# Designing a minibinder for a hemerythrin-like protein

The target is a hemerythrin-like domain-containing protein from Mycobacteriaceae.

Target sequence: MTSMTVSAELTREHREIDHAILAFSEKLDGGSMQGELLTDTLEALRRHIYLEEVILFPPLREAGIVMPIFVMMREHGELWHTMAALEKLLADGNDFQRLRDTCTQLLDQLHQHNSKEEPVIYPNADTGLPPQTSAELTRFIETGHTPQGWMCQQANA

Starting binder: SLTPAERRAQQDFARRGAEHARRVAGELERKTEGGEKYTKADEALLILMVDSYEDLKAILAEHPKHAGVIRRLEAANPIVMRLYRAWLREKAQ

Modelled complex:
């Protein structure tokens, strides 16, 4: 029994990341910096971006979904920049206000990004992928790891 | 300056992007003319097409060597922008 489609699994990852960032921000407002939670969440977001850019997007782009994916790739670069800022702020550990503000920025960026990606890109994951690619995606979601040192395509843009 | 391979890749991107933009414009325009409501996916797609055009305009402003990309997308852009502006007016009511 397949309990979830690829699109539903990817959407669930979005919600998990959203909730984890919100939880970090709420603890921060209470005076607690949960650094491991943020570090784990940013790694999960990087991993999510990896599976999209390496596994999901290429066959969809080949199938003709060109300009939406172009926008998604550029927005991944913006997310990457904000994540790097959060990592630096966390390593410094002394500016709770900027950590909180940057978390708010990341959440807003994710909302704008995900609200387009989920209705436009993700349905094609259920209907437009070769079966081997669908299986690869499912395996990656469950057990995949981002290669060490990987950066998204637009990270330096 | 671009290598020959890079130039070919950008020209291919522009061609395929313009083709996609024309398909999207035609599909959404047909729905509008037929009185069919846009789904949430239609609305997000319209926004994404507008976003893509604005991103490419910003890139061209910094890198004029990409003018061919913009020219191809401009052929579909007036239709997409007209549909977008009409959609905004409808939402405002």
């Amino acid at each position: 029994m397949t309990s979830m489609t690829v699109s539903a699994e990817l959407t669930r990852e979005h919600r998990e990341i959203d909730h984890a960032i919100l939880a970090f921000s709420e603890k921060l407002d209470g005076g607690s910096m949960q650094g491991e939670l943020l570090t784990d969440t940013l790694e999960a977001l990087r991993r999510h971006i990896y599976l999209e850019e390496v596994i999901l997007f290429p066959p969809l782009r080949e199938a003709g979904i060109v300009m939406p994916i172009f926008v998604m790739m550029r927005e991944h670069g913006e997310l990457w920049h904000t994540m790097a800022a959060l990592e630096k702020l966390l390593a410094d550990g002394n500016d709770f206000q900027r950590l909180r503000d940057t978390c708010t920025q990341l959440l807003d960026q994710l909302h704008q990004h995900n609200s387009k990606e989920e209705p436009v890109i993700y349905p094609n994951a259920d209907t437009g992928l070769p079966p081997q690619t669908s299986a690869e995606l499912t395996r990656f979601i469950e057990t995949g790891h981002t290669p060490q040192g990987w950066m998204c395509q637009q990270a330096n843009a | 300056s671009l290598t020959p391979a890079e130039r070919r890749a950008q020209q291919d991107f522009a061609r395929r992007g313009a083709e996609h933009a024309r398909r999207v414009a035609g599909e959404l325009e047909r729905k509008t003319e037929g009185g069919e409501k846009y789904t949430k996916a239609d609305e997000a797609l319209l926004i994404l097409m507008v976003d893509s055009y604005e991103d490419l305009k910003a890139i061209l402003a910094e890198h004029p060597k990409h003018a061919g990309v913009i020219r191809r997308l401009e052929a579909a852009n007036p239709i997409v922008m007209r549909l977008y502006r009409a959609w905004l007016r409808e939402k405002a009511q």

All structures and binding effects here are model predictions, and experiments might show something different.

## The binder's second helix

True or false: A41W makes this a weaker binder? True, it is predicted to be far weaker. The binder's Ala41 rests against the target's Pro119, and with tryptophan there the model finds no reliable way to dock the two proteins. A spot that suits a methyl group probably has no room for a double ring.

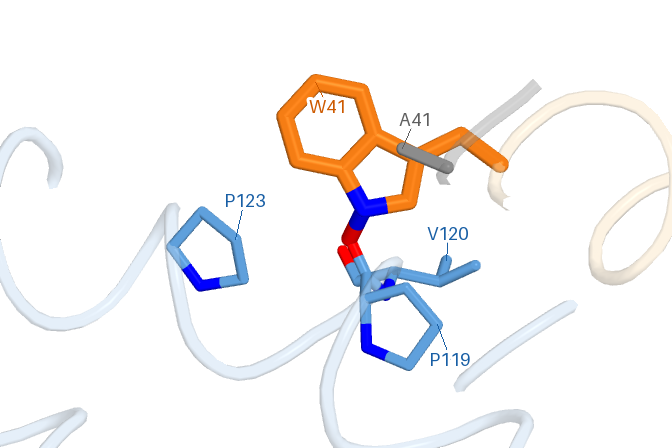
A41W beside the target's Pro119, Val120 and Pro123, with the old side chain gray, the new one orange and target residues blue. Here and below, any dashes link polar atoms that lie close in one sampled model; a bond that most other predictions lack is treated as absent in the text.

Suppose we can only afford variants that improve binding: does L48N qualify? It doesn't; predicted binding falls sharply. The binder's Leu48 nestles among the target's Pro68, Val71, Lys116 and Val120, whereas the asparagine variant has no convincing bound arrangement. A polar amide likely gives up water here and gets little in return.

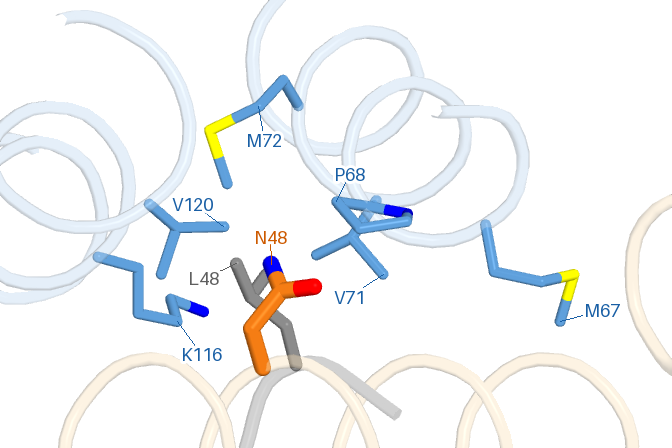
L48N among the target's Met67, Pro68, Val71, Met72, Lys116 and Val120.

Would L45Q with D55N hurt how the binder sticks? No, likely no real effect. The binder's Gln45 touches the target's Val120, as leucine does. Its Asn55 stays against the target's Phe70 and replaces aspartate's salt bridge to Arg74 with a hydrogen bond. Similar contacts may explain the similar result, and the starting design remains the current lead.

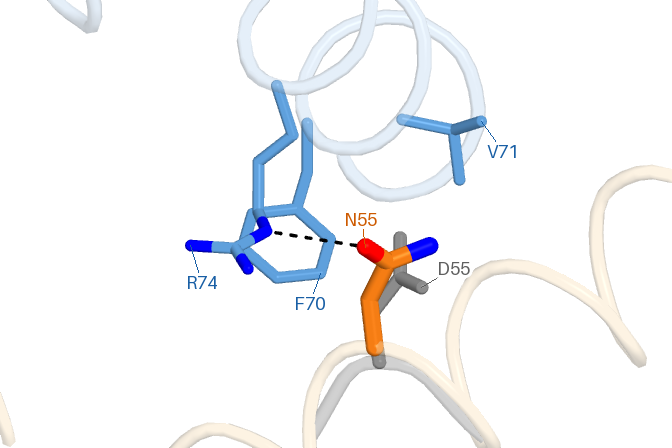
D55N near the target's Phe70, Val71 and Arg74.

Which way does S52T shift affinity? Downward, and steeply, in the prediction. Serine and threonine both contact the target's Met67, so the local contact doesn't explain the drop. Elsewhere, the binder's His20 and Arg23 lose the target's Ile65 and Gly64, and its Ala44 moves from Pro119 to Lys116. Perhaps the extra methyl crowds a tight spot.

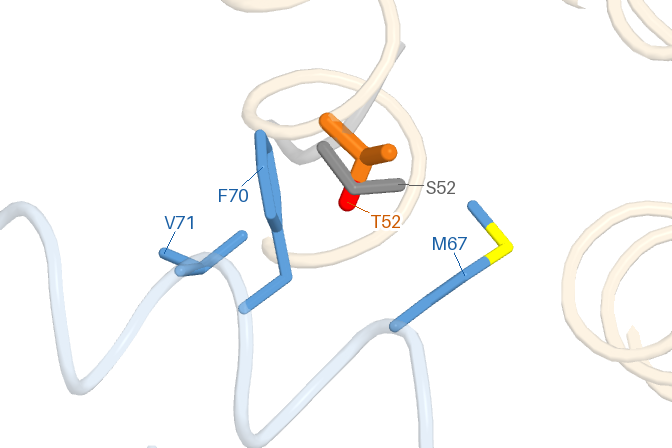
S52T near the target's Met67, Phe70 and Val71.

What does M49A do to binding? Predicted binding becomes stronger, and this variant becomes the current lead. The binder's Met49 lies against the target's Met67 and Pro68, while alanine makes no lasting contact. The binder's His20 now reaches Met67, and its Ala44 and Ile47 reach the target's Lys116, though some first-helix contacts lapse. Removing bulk may let the surfaces settle together better.

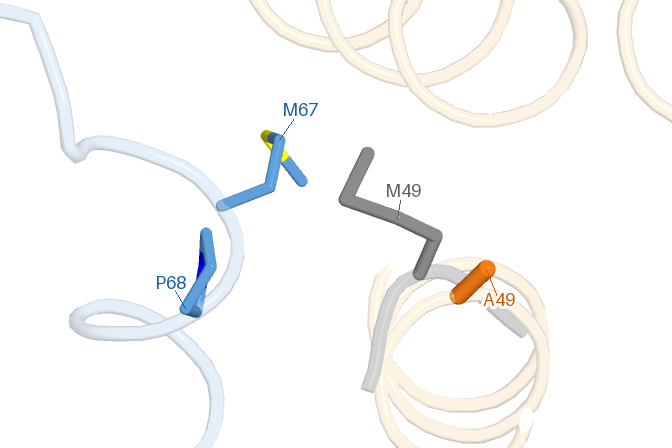
M49A beside the target's Met67 and Pro68.

## Around the target's Met67 and Phe70

True or false: adding A21F and L48M weakens binding? False, predicted binding becomes far stronger, and both join M49A in the current lead. On the binder's first helix, Phe21 only grazes the target's Met67, where alanine had no stable contact. Met48 keeps all of leucine's partners and adds the target's Met67 and Met72, while the binder's Phe13 trades Met67 for Arg61, Ile69 and Met73. A flexible methionine plausibly fills this hydrophobic patch better, but we cannot divide the credit between the two mutations.

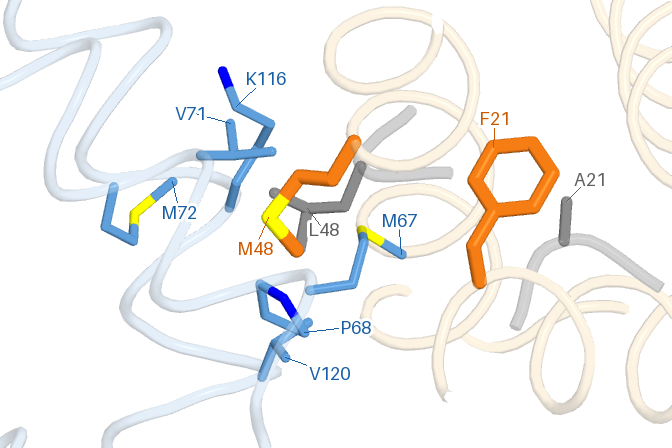
L48M and A21F, with the target's Met67, Pro68, Val71, Met72, Lys116 and Val120.

If only improvements are worth paying for, does L56M make the cut? It doesn't; predicted binding is flat. On the binder's second helix, leucine and methionine both lean on the target's Phe70, which seems content with either greasy chain. The current lead's salt bridge from binder Arg16 to target Glu62 also disappears, at no apparent cost.

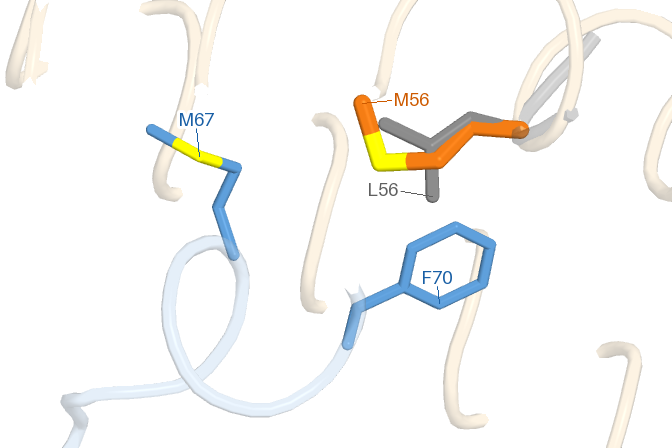
L56M near the target's Met67 and Phe70.

## The first helix and the contacts near the target's Val120

Would R16Y with L45W hurt binding? Yes, it is predicted to hurt badly. Arg16, on the binder's first helix, bonds to the target's Arg61 backbone and Glu62 and touches Val66; tyrosine merely rests on Gly64 and Val66. Trp45 reaches beyond the target's Val120 to Met67 and Pro68, and the binder's His20 loses its hydrogen bonds to the Val66 and Met67 backbone. Either large ring could be displacing the binder.

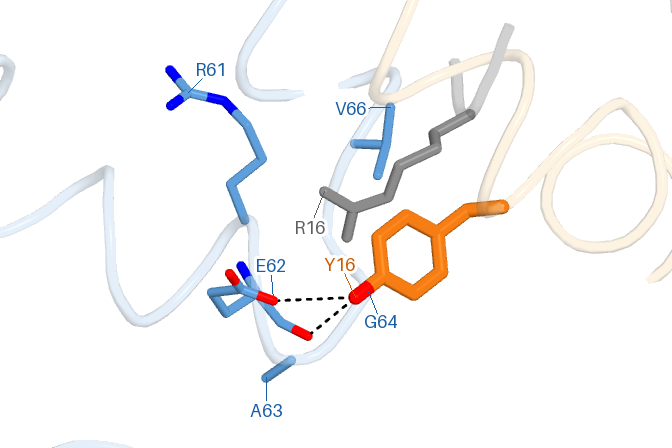
R16Y near the target's Arg61, Glu62, Ala63, Gly64 and Val66.

In which direction do R23K and L45V move affinity? Neither; it is likely unchanged. Arg23, on the binder's first helix, only brushes the target's Gly64, and lysine has no persistent contact. The smaller Val45 still reaches the target's Val120. Little seems to be at stake in either swap, and we keep the current lead.

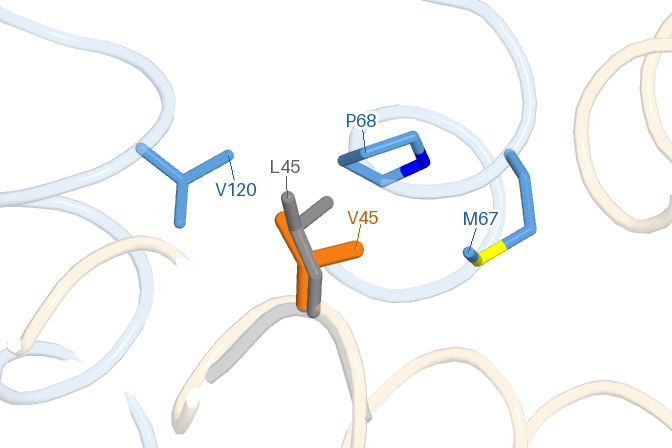
L45V near the target's Met67, Pro68 and Val120.

What consequence does F13M have? Essentially none for predicted binding, so phenylalanine stays. The ring of the binder's Phe13 spreads over the target's Arg61, Val66, Ile69, Phe70 and Met73, while methionine retains just Arg61 and Phe70. Those may be the contacts that matter, or a long hydrophobic chain may simply be enough.

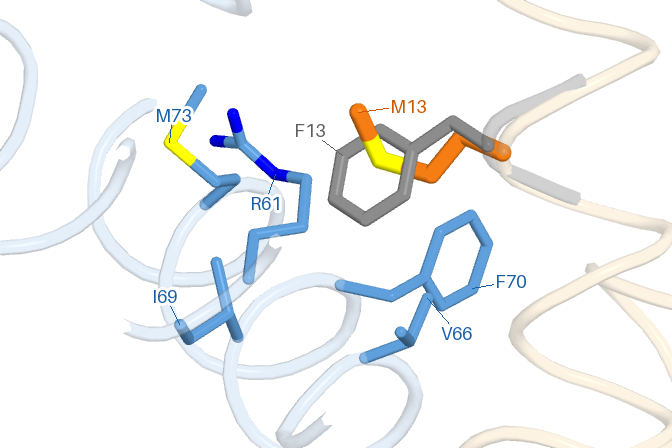
F13M among the target's Arg61, Val66, Ile69, Phe70 and Met73.

True or false: R16E with H20D weakens binding? False; predicted binding barely shifts, and neither mutation is kept. With its charge reversed, binder position 16 pairs with the target's Arg61 instead of Glu62. The binder's Asp20 gives up histidine's contacts with the target's Gly64, Ile65 and Pro68, but still hydrogen-bonds to the Val66 and Met67 backbone. Those retained bonds and the new charge pair may cover the losses.

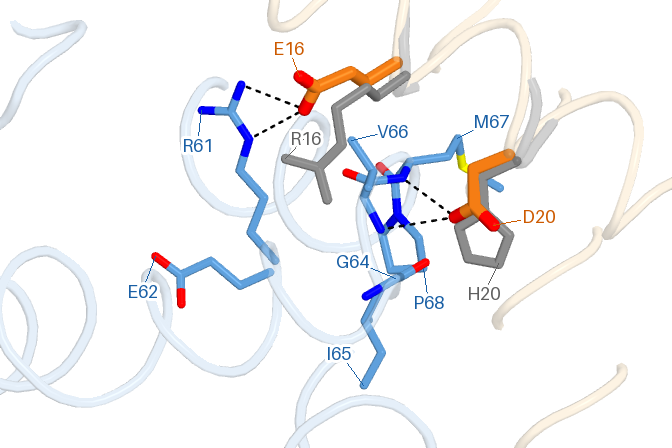
H20D and R16E, with the target's Arg61, Glu62 and Gly64 through Pro68.

Is R16K with D55A worth a place on a budget reserved for improvements? No; predicted binding stays level. The binder's Lys16 touches the target's Val66 without arginine's bonds to Arg61 and Glu62. Its Ala55 still meets the target's Phe70 and Arg74 but cannot form a salt bridge. These charge pairs seem to add little, perhaps because water competes for them.

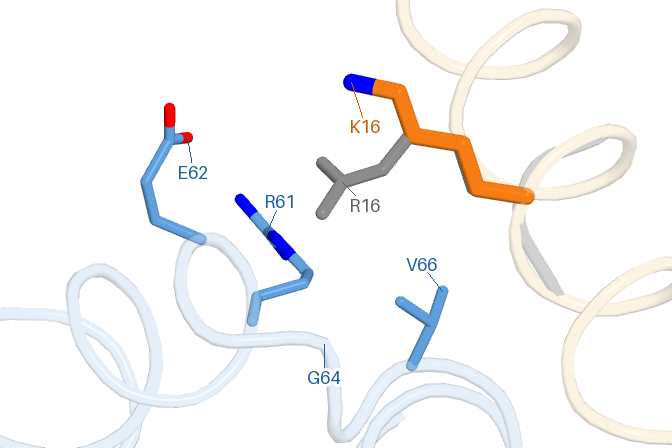
R16K near the target's Arg61, Glu62, Gly64 and Val66.

## Both helices against the target's Gly64 to Pro68

Would L45F hurt how the binder sticks? No, the model expects no real effect, and leucine stays. Phenylalanine keeps the contact with the target's Val120 and adds Pro68, while the binder's Arg16 lets go of Glu62. So a single ring is tolerated here, although that doesn't tell us whether the larger tryptophan fits.

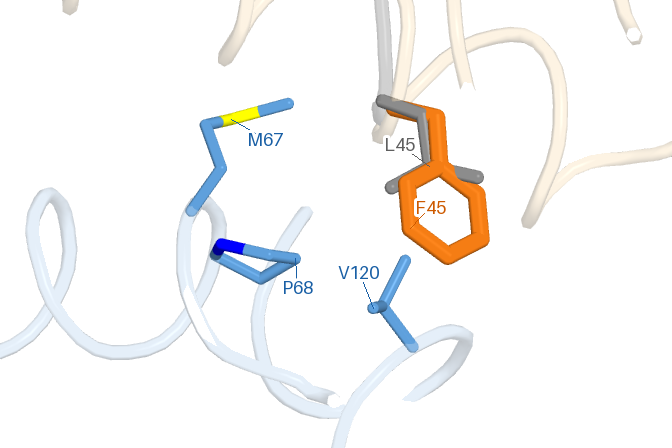
L45F near the target's Met67, Pro68 and Val120.

Where do R16K and M48F together send affinity? Far downward, by prediction. The binder's Lys16 again keeps only the target's Val66. Phe48 holds methionine's partners except the target's Met67, and the binder's His20 slips from Gly64 and Ile65. Since R16K was tolerated alongside D55A, suspicion falls on the rigid ring at 48, though that mutation is not tested alone.

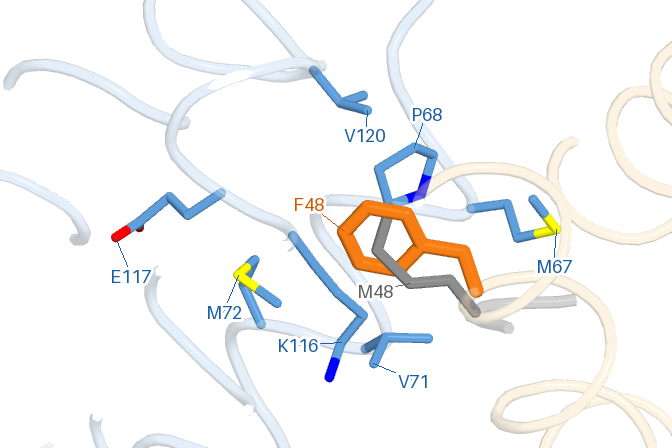
M48F among the target's Met67, Pro68, Val71, Met72, Lys116, Glu117 and Val120.

What follows from A5E with H20Q? No appreciable change in predicted binding, so neither is adopted. Position 5, early in the binder's first helix, makes no sustained target contact as alanine or glutamate. Gln20 loses histidine's packing against the target's Ile65 and Pro68 but keeps the hydrogen bonds to the Gly64, Val66 and Met67 backbone, which its amide seems able to supply just as well.

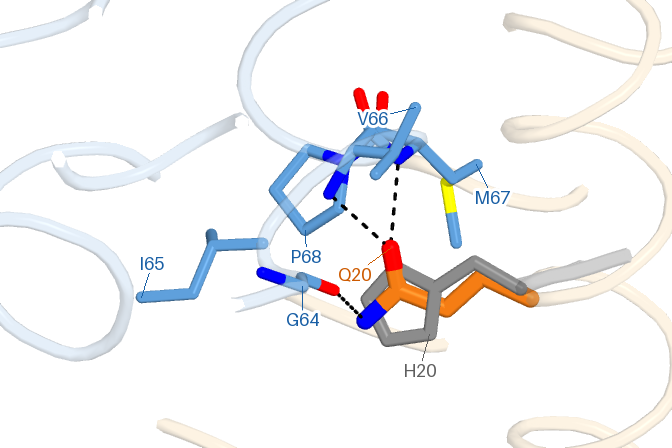
H20Q beside the target's Gly64, Ile65, Val66, Met67 and Pro68.

## What this target wants

The best design carries A21F, L48M and M49A, and is predicted to bind far better than the starting binder.

Final binder: SLTPAERRAQQDFARRGAEHFRRVAGELERKTEGGEKYTKADEALLIMAVDSYEDLKAILAEHPKHAGVIRRLEAANPIVMRLYRAWLREKAQ

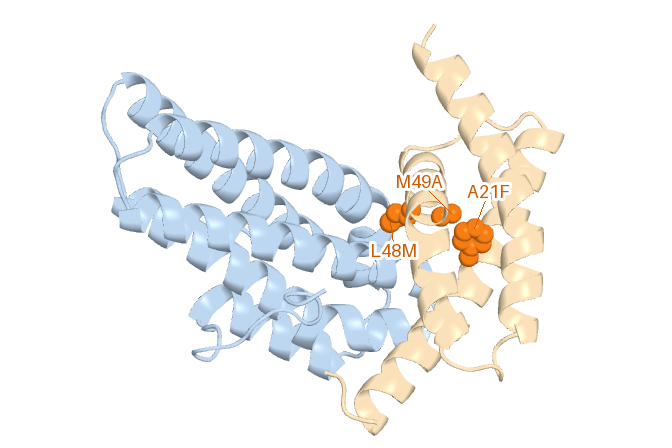
The final complex, with the target pale blue, the binder pale orange and side chains that differ from the start shown as orange spheres.

The predictions favor a close hydrophobic fit over the target's Met67, Pro68, Phe70, Val71 and Val120. At its center, binder position 48 does best with flexible methionine, in the company of Phe21. Around it they favor small side chains: alanine at 41 and 49, and serine at 52. Binder positions 13 and 56 cover the target's Phe70 with hydrophobic chains, and methionine serves at either.

Binder position 20 appears to want a polar group that can hydrogen-bond to the target's Val66 and Met67 backbone. Position 45 accepts leucine, valine, glutamine or phenylalanine, and the salt bridges at 16 and 55 look dispensable.

The predictions warn against tryptophan at binder position 41, asparagine at 48 and threonine at 52, and against the pairs R16Y with L45W and R16K with M48F.